A phenylalanine at the edge of a loop stands out among the many charged residues at this site on the target, an archease domain-containing protein. The binder is a nanobody, and each round compares a variant with the incumbent, the best design so far. All structures and binding effects here are computed, and confirming them would take experiments.

Target sequence: MPYWLREHTADVAVEAEAQTLDGVFAAVADGLASTMCDSIPETGGDRFQLSVEAESREALLFDYLDQLIYERDVRSVLPVENDATVTEDGDRWAVDASARGIPFDDVEAREIKAVTYSDLALEETADGWRAYVVFDV

Starting nanobody: QLQLVESGGGLVQAGGSLRLSCTASGSAYSMGWFRQGPGKEREFVAVIRIFDGPTYYVDSVKGRFTISRDNAKNTLYLQMNSLKSEDTAVYYCAALTFSNNRFRRYWGKGTRVTVSS

Predicted structure:
Amino acid sequence: MPYWLREHTADVAVEAEAQTLDGVFAAVADGLASTMCDSIPETGGDRFQLSVEAESREALLFDYLDQLIYERDVRSVLPVENDATVTEDGDRWAVDASARGIPFDDVEAREIKAVTYSDLALEETADGWRAYVVFDV
Amino acid sequence: QLQLVESGGGLVQAGGSLRLSCTASGSAYSMGWFRQGPGKEREFVAVIRIFDGPTYYVDSVKGRFTISRDNAKNTLYLQMNSLKSEDTAVYYCAALTFSNNRFRRYWGKGTRVTVSS
Repeated sequence: MPYWLREHTADVAVEAEAQTLDGVFAAVADGLASTMCDSIPETGGDRFQLSVEAESREALLFDYLDQLIYERDVRSVLPVENDATVTEDGDRWAVDASARGIPFDDVEAREIKAVTYSDLALEETADGWRAYVVFDV
Repeated sequence: QLQLVESGGGLVQAGGSLRLSCTASGSAYSMGWFRQGPGKEREFVAVIRIFDGPTYYVDSVKGRFTISRDNAKNTLYLQMNSLKSEDTAVYYCAALTFSNNRFRRYWGKGTRVTVSS
């Protein structure tokens, strides 16, 4: 039987900027949605909510994006049109978020397997916030 | 078409244990368990992602249920310990596949678990 050597490490990165921390979280999540689907339907799907807590802003961003991939798999939907509210309470960080879940039958997708922590950046800038996140494909 | 065959359901007393099995006819991106109790919607129980192996559980089963997979046998397991009457349900194996630019969800026929007091 023949065999083929395949390249398999074509990661994709999302860079986002926003004036607020809420905005940059939502923008990265929308970037993830765009990596999963080129043609997001303008209508359809139901909104769902999610909440995540972490010990730092960077850990929170990672865990938020990982949770979105988990919700994709559990709900059988692509999460699009993301909203996020990030709060700090003492040493803890939380995000309360929502997304429009497009059923798998209604959309073509690309495979995004996981979020990667090693190159994750989340930085306050003069005009707001910048984030950079790499996803495994 | 991916086929999923569950087994291991039955009658068990509260506090007891059962192990469910699900054999898949092919590869999946992730596999998991859902359940449907009397008069309820089907709800998520546990999932394992095949690529990197993380597991996720609904809060009501954390610490009591363990999902695992034997990749050589294409078999998914759910070890259910410390069973409660509210765990009574038909348990469905589910698989998520990705091919031809589409995710697809497949379901088994289900196996009944009844927890008696």

Residues are numbered sequentially along each chain, without an antibody numbering scheme.

## Round 1: Position 103

Q: The binder's Phe103 rests against the target's Arg72, Phe104 and Ala109. Is serine in place of Phe103 predicted to weaken the interaction?

A: Yes, severely, and the starting design remains the incumbent. The variant cannot be placed reliably on the target. A small polar side chain probably leaves unfilled the largely nonpolar space that the ring occupies.

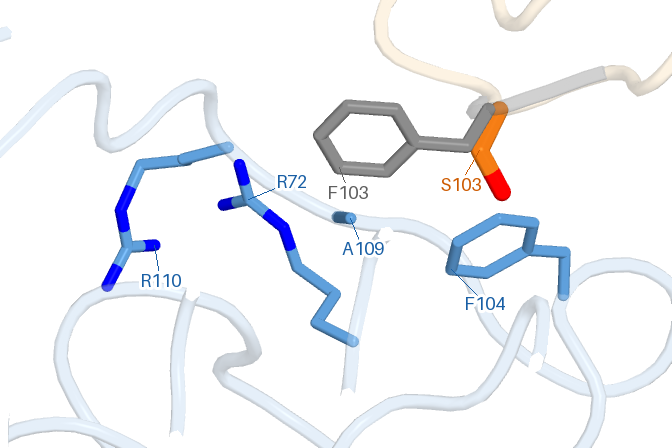
Serine in place of Phe103, overlaid on the incumbent's pose, with the old side chain gray, the new one orange and target residues Arg72, Phe104, Ala109 and Arg110 blue. Throughout, dashed lines are the polar contacts of just the one model drawn; a bond that most other predictions lack is treated as absent in the text.

## Round 2: Positions 51 and 101

Q: The binder's Phe51 lies against target Lys113, and its Asn101 shares a backbone-to-backbone hydrogen bond with target Ala109. Are glutamate in place of Phe51 and tyrosine in place of Asn101 expected to increase affinity?

A: No, a decrease is expected, and neither is kept. No dependable binding geometry emerges. Losing the ring at 51 may cost packing, but the effects of the two mutations cannot be separated.

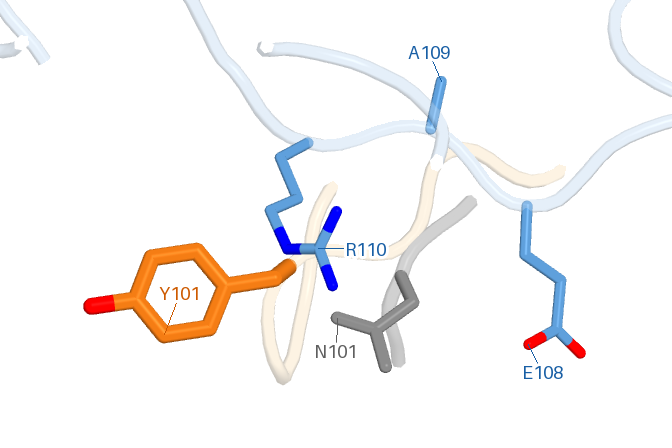
Tyrosine in place of Asn101, with target residues Glu108, Ala109 and Arg110.

## Round 3: Position 105

Q: The binder's Arg105 hydrogen-bonds to the target's Ser76 and to the backbone of its Asp73. Would the nanobody bind better or worse with serine in place of Arg105?

A: Much worse, by prediction, so arginine stays. The variant's position on the target is uncertain. Serine can form hydrogen bonds too, but is probably too short to reach these partners.

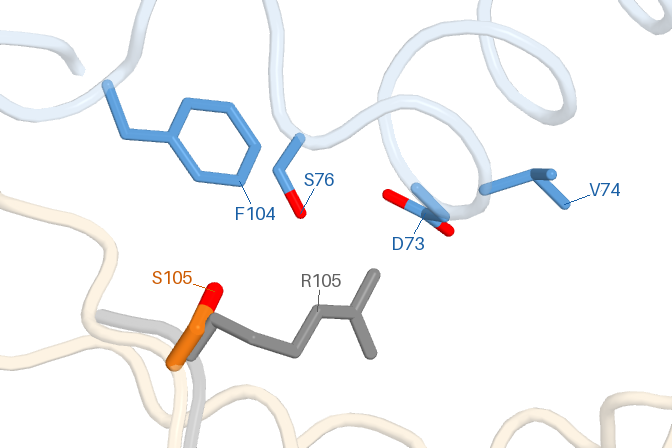
Serine in place of Arg105, overlaid on the incumbent's pose, with target residues Asp73, Val74, Ser76 and Phe104.

## Round 4: Positions 29 and 56

Q: The binder's Tyr29 hydrogen-bonds to the target's Arg72 and the backbone of Ile112 and Lys113, and touches Glu111 and Lys113. Binder Tyr56 hydrogen-bonds to target Asp66 and leans on Tyr70. Could proline in place of Tyr29, with phenylalanine in place of Tyr56, boost binding?

A: No, the pair lowers predicted binding and is dropped. The modelled complex is too uncertain to supply new contacts. Both mutations remove hydrogen-bonding groups, and proline also constrains the backbone, so either could be responsible.

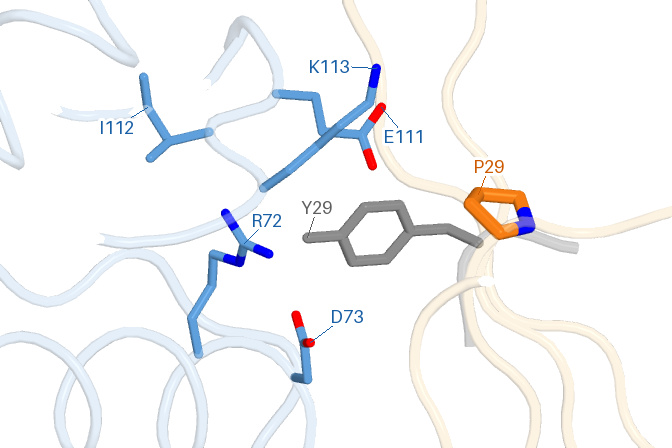
Proline in place of Tyr29, with target residues Arg72, Asp73, Glu111, Ile112 and Lys113.

## Round 5: Position 54

Q: The binder's Pro54 has no consistent contact with the target. Does arginine in place of Pro54 weaken the interaction?

A: No, the computed interaction tightens, and this variant becomes the incumbent. Arg54 forms a salt bridge with target Asp66, which already pairs with binder Arg49. The added charge pairing plausibly explains the gain, although removing proline may also free the backbone. Elsewhere, binder Tyr29 loses its packing against target Glu111.

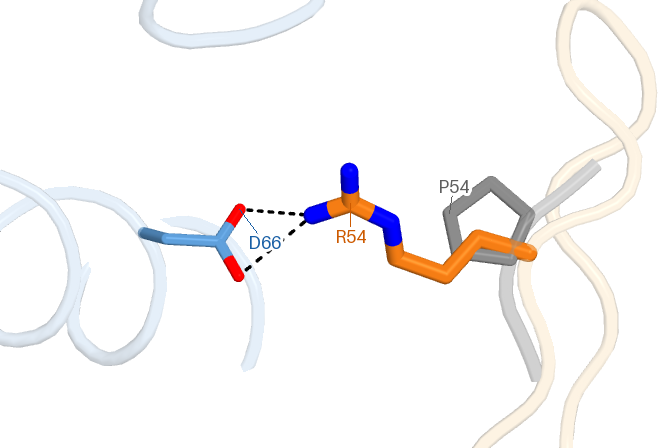
Arginine in place of Pro54, with target residue Asp66.

## Round 6: Position 105

Q: With Arg54 installed, binder Arg105 still hydrogen-bonds to target Ser76 and the Asp73 backbone. Is serine in place of Arg105 expected to increase affinity in this setting?

A: No, a large decrease is expected, and the incumbent stands. Once again there is no trustworthy bound arrangement. The extra salt bridge apparently cannot make up for what Arg105 supplies.

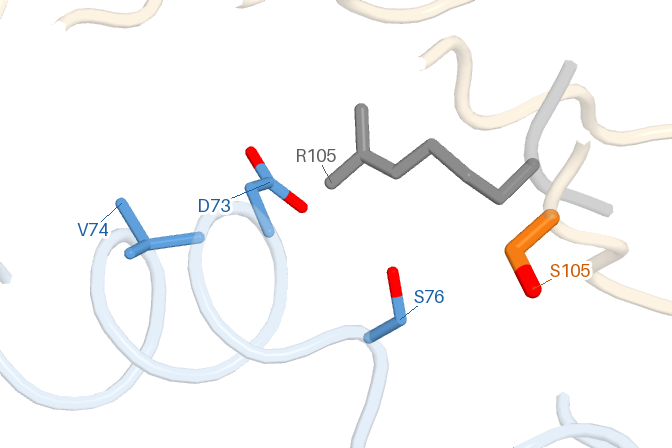
Serine in place of Arg105, with target residues Asp73, Val74 and Ser76.

## Round 7: Position 29

Q: Binder Tyr29 now hydrogen-bonds to target Arg72 and the Lys113 backbone, while lying against Asp73 and Lys113. Would binding be better or worse with aspartate in place of Tyr29?

A: Better, according to the prediction, and Asp29 is carried forward. Its only notable contact is with target Glu111, a like charge, which does not explain the gain. Elsewhere, binder Phe51 picks up packing against target Asp136, and binder Phe103 against target Glu111. The nanobody may settle differently, or aspartate may benefit from the positive charges of target Arg72 and Lys113 at longer range.

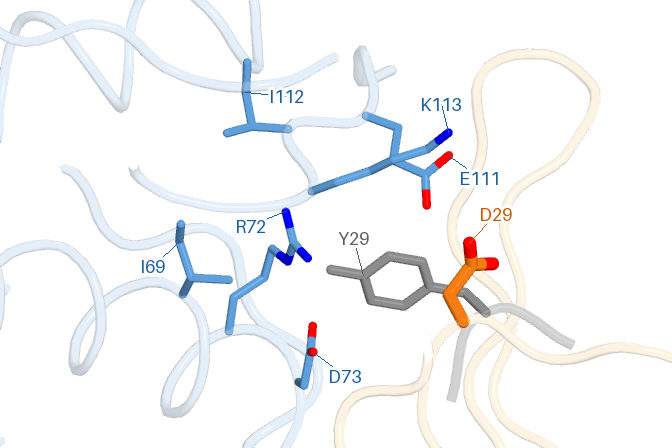
Aspartate in place of Tyr29, with target residues Ile69, Arg72, Asp73, Glu111, Ile112 and Lys113.

## Round 8: Position 102

Q: The binder's Arg102 hydrogen-bonds to the target backbone at Phe104, Asp105 and Val107, and touches Glu108. Could lysine in place of Arg102 boost binding?

A: No, predicted binding stays about level, and the incumbent is unchanged. Lysine keeps the backbone hydrogen bonds and gives up the Glu108 contact. Either long, positive side chain seems able to serve the backbone carbonyls here.

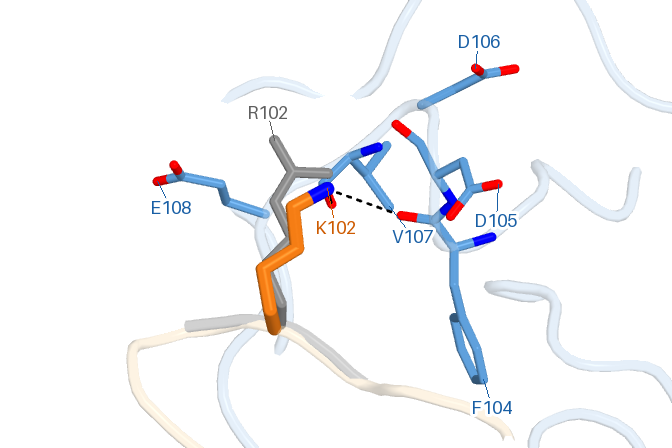
Lysine in place of Arg102, with target residues Phe104 through Glu108.

## Round 9: Position 51

Q: The binder's Phe51 sits against the target's Lys113, Ala114 and Asp136. Does threonine in place of Phe51 weaken the interaction?

A: Yes, the modelled interaction weakens greatly, so phenylalanine stays. Thr51 touches only Lys113. Its short, branched side chain probably cannot cover the surface that the broad ring does.

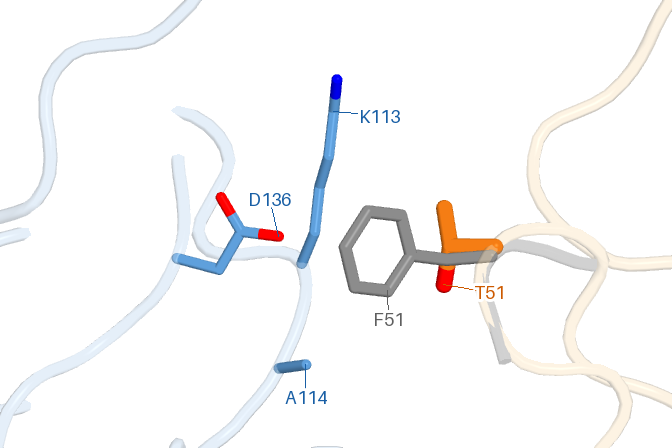
Threonine in place of Phe51, with target residues Lys113, Ala114 and Asp136.

## Round 10: Position 98

Q: The binder's Phe98 lies along the target loop at Ala109, Arg110 and Glu111. Is arginine in place of Phe98 expected to increase affinity?

A: No, a steep drop is expected, and the mutation is discarded. The variant has no well-defined placement. Arginine might seem a partner for Glu111, but it sacrifices the ring's packing and may be repelled by Arg110.

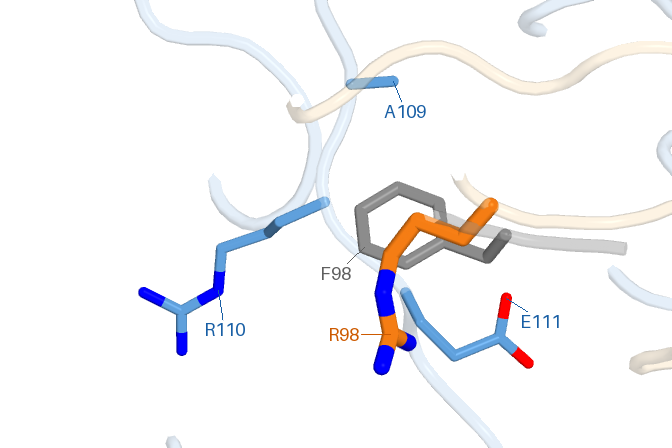
Arginine in place of Phe98, with target residues Ala109, Arg110 and Glu111.

## Round 11: Position 103

Q: Binder Phe103 now contacts the target's Arg72, Phe104, Ala109 and Glu111. Would the nanobody bind better or worse with aspartate in place of Phe103?

A: Far worse, as computed, so the ring is retained. No reliable complex is obtained. Any attraction to Arg72 is probably outweighed by lost packing and the cost of burying a charge. Together with the serine result, this suggests a need for nonpolar bulk.

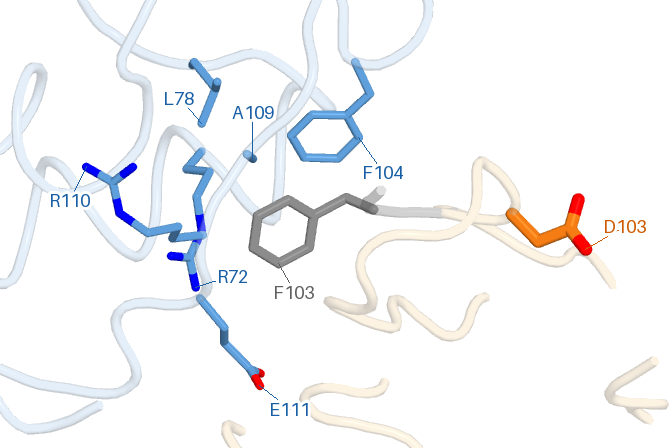
Aspartate in place of Phe103, overlaid on the incumbent's pose, with target residues Arg72, Leu78, Phe104, Ala109, Arg110 and Glu111.

## Round 12: Positions 30 and 102

Q: Binder Ser30 only grazes target Asp73, while binder Arg102 bonds to the target backbone at Phe104, Asp105 and Val107 and touches Glu108. Could arginine in place of Ser30, with lysine in place of Arg102, boost binding?

A: Yes, predicted binding improves, and both mutations enter the incumbent. Arg30 packs against target Asp73, forms a salt bridge with it and hydrogen-bonds to the Lys113 backbone, though it also approaches the like charge of Arg72. Lys102 preserves the backbone bonds but not the Glu108 contact. Packing is also lost between binder Val47 and target Tyr70, and between binder Phe51 and target Asp136. Since lysine alone makes little difference to the same incumbent in round 8, Arg30 is the likely source of the gain.

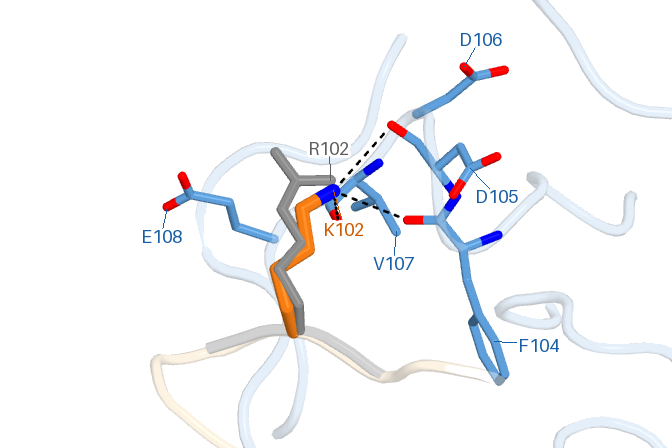
Lysine in place of Arg102, with target residues Phe104, Asp105, Asp106, Val107 and Glu108.

## Round 13: Position 56

Q: The binder's Tyr56 hydrogen-bonds to target Asp66 and rests on Tyr70. Does asparagine in place of Tyr56 weaken the interaction?

A: No, the predicted interaction is essentially unaffected, and the incumbent keeps tyrosine. Asn56 still meets Tyr70 but lacks the hydrogen bond. That bond may be dispensable because binder Arg49 and Arg54 already engage Asp66.

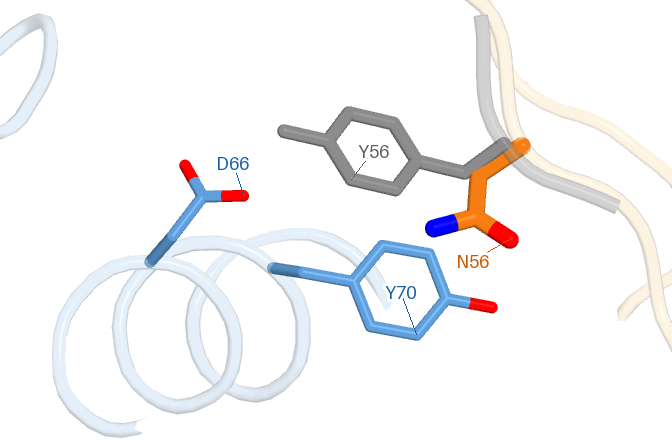
Asparagine in place of Tyr56, with target residues Asp66 and Tyr70.

## Round 14: Position 29

Q: The binder's Asp29 sits near another negative residue, target Glu111. Is lysine in place of Asp29 expected to increase affinity?

A: No, a large decrease is expected, and aspartate stays. The variant's binding geometry is unresolved. Judging by Glu111 alone misleads here, perhaps because lysine adds positive charge to a region already holding binder Arg30 and target Arg72 and Lys113.

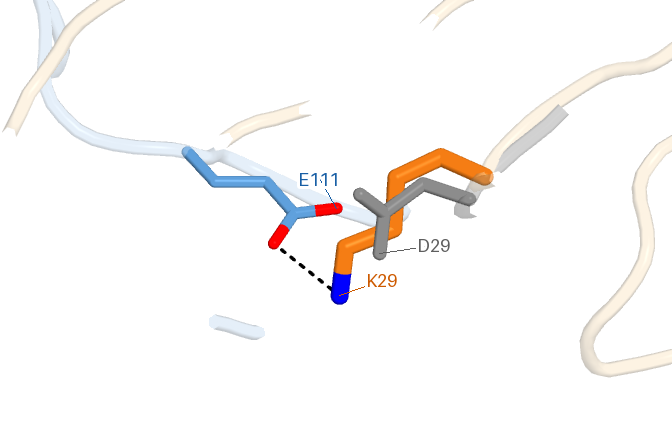
Lysine in place of Asp29, with target residue Glu111.

## Round 15: Position 29

Q: Binder Asp29 remains close to target Glu111. Would binding be better or worse with tyrosine in place of Asp29, restoring the starting residue?

A: Much worse, the prediction says, and the incumbent holds. The variant finds no convincing fit. The direction agrees with round 7, and tyrosine may now also compete with binder Arg30, which uses its former target partners, Asp73 and the Lys113 backbone.

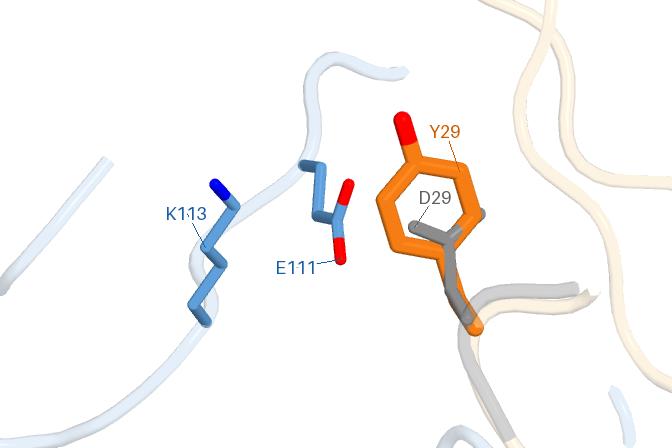
Tyrosine in place of Asp29, with target residues Glu111 and Lys113.

## What the predictions favor

The best design overall carries aspartate in place of Tyr29, arginine in place of both Ser30 and Pro54, and lysine in place of Arg102. It is predicted to bind far better than the start, with moderate confidence in the modelled interface.

Final nanobody: QLQLVESGGGLVQAGGSLRLSCTASGSADRMGWFRQGPGKEREFVAVIRIFDGRTYYVDSVKGRFTISRDNAKNTLYLQMNSLKSEDTAVYYCAALTFSNNKFRRYWGKGTRVTVSS

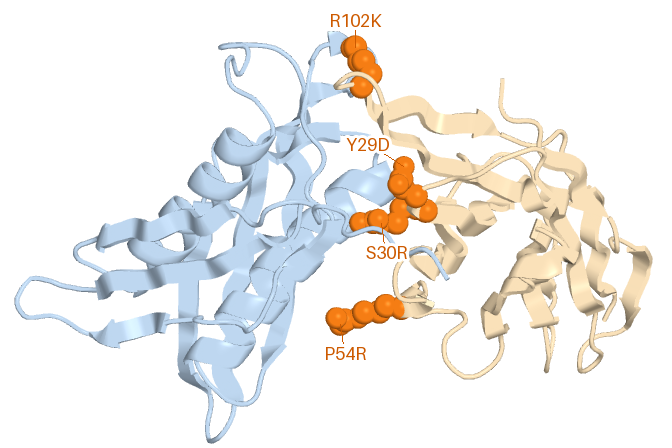
The final complex, with the target pale blue, the binder pale orange and the side chains that differ from the start shown as orange spheres.

The predictions favor aromatic rings at binder positions 51, 98 and 103, covering the target's Phe104 and its stretch from Ala109 to Lys113. Around these they favor long, positive side chains: arginine at 54 joining Arg49 on target Asp66, arginine at 30 for target Asp73, and arginine at 105 for target Ser76 and the Asp73 backbone. Position 102 accepts lysine or arginine, and position 56 accepts tyrosine or asparagine. Binder Phe44, Arg49 and Leu96 also contact the target, but their importance is untested.

The changes to avoid are small polar or charged replacements for the three rings, a short side chain at 105, and lysine or tyrosine at 29. There the predictions favor aspartate despite the nearby target Glu111, which suggests judging a charge by its whole neighborhood as well as by its nearest partner.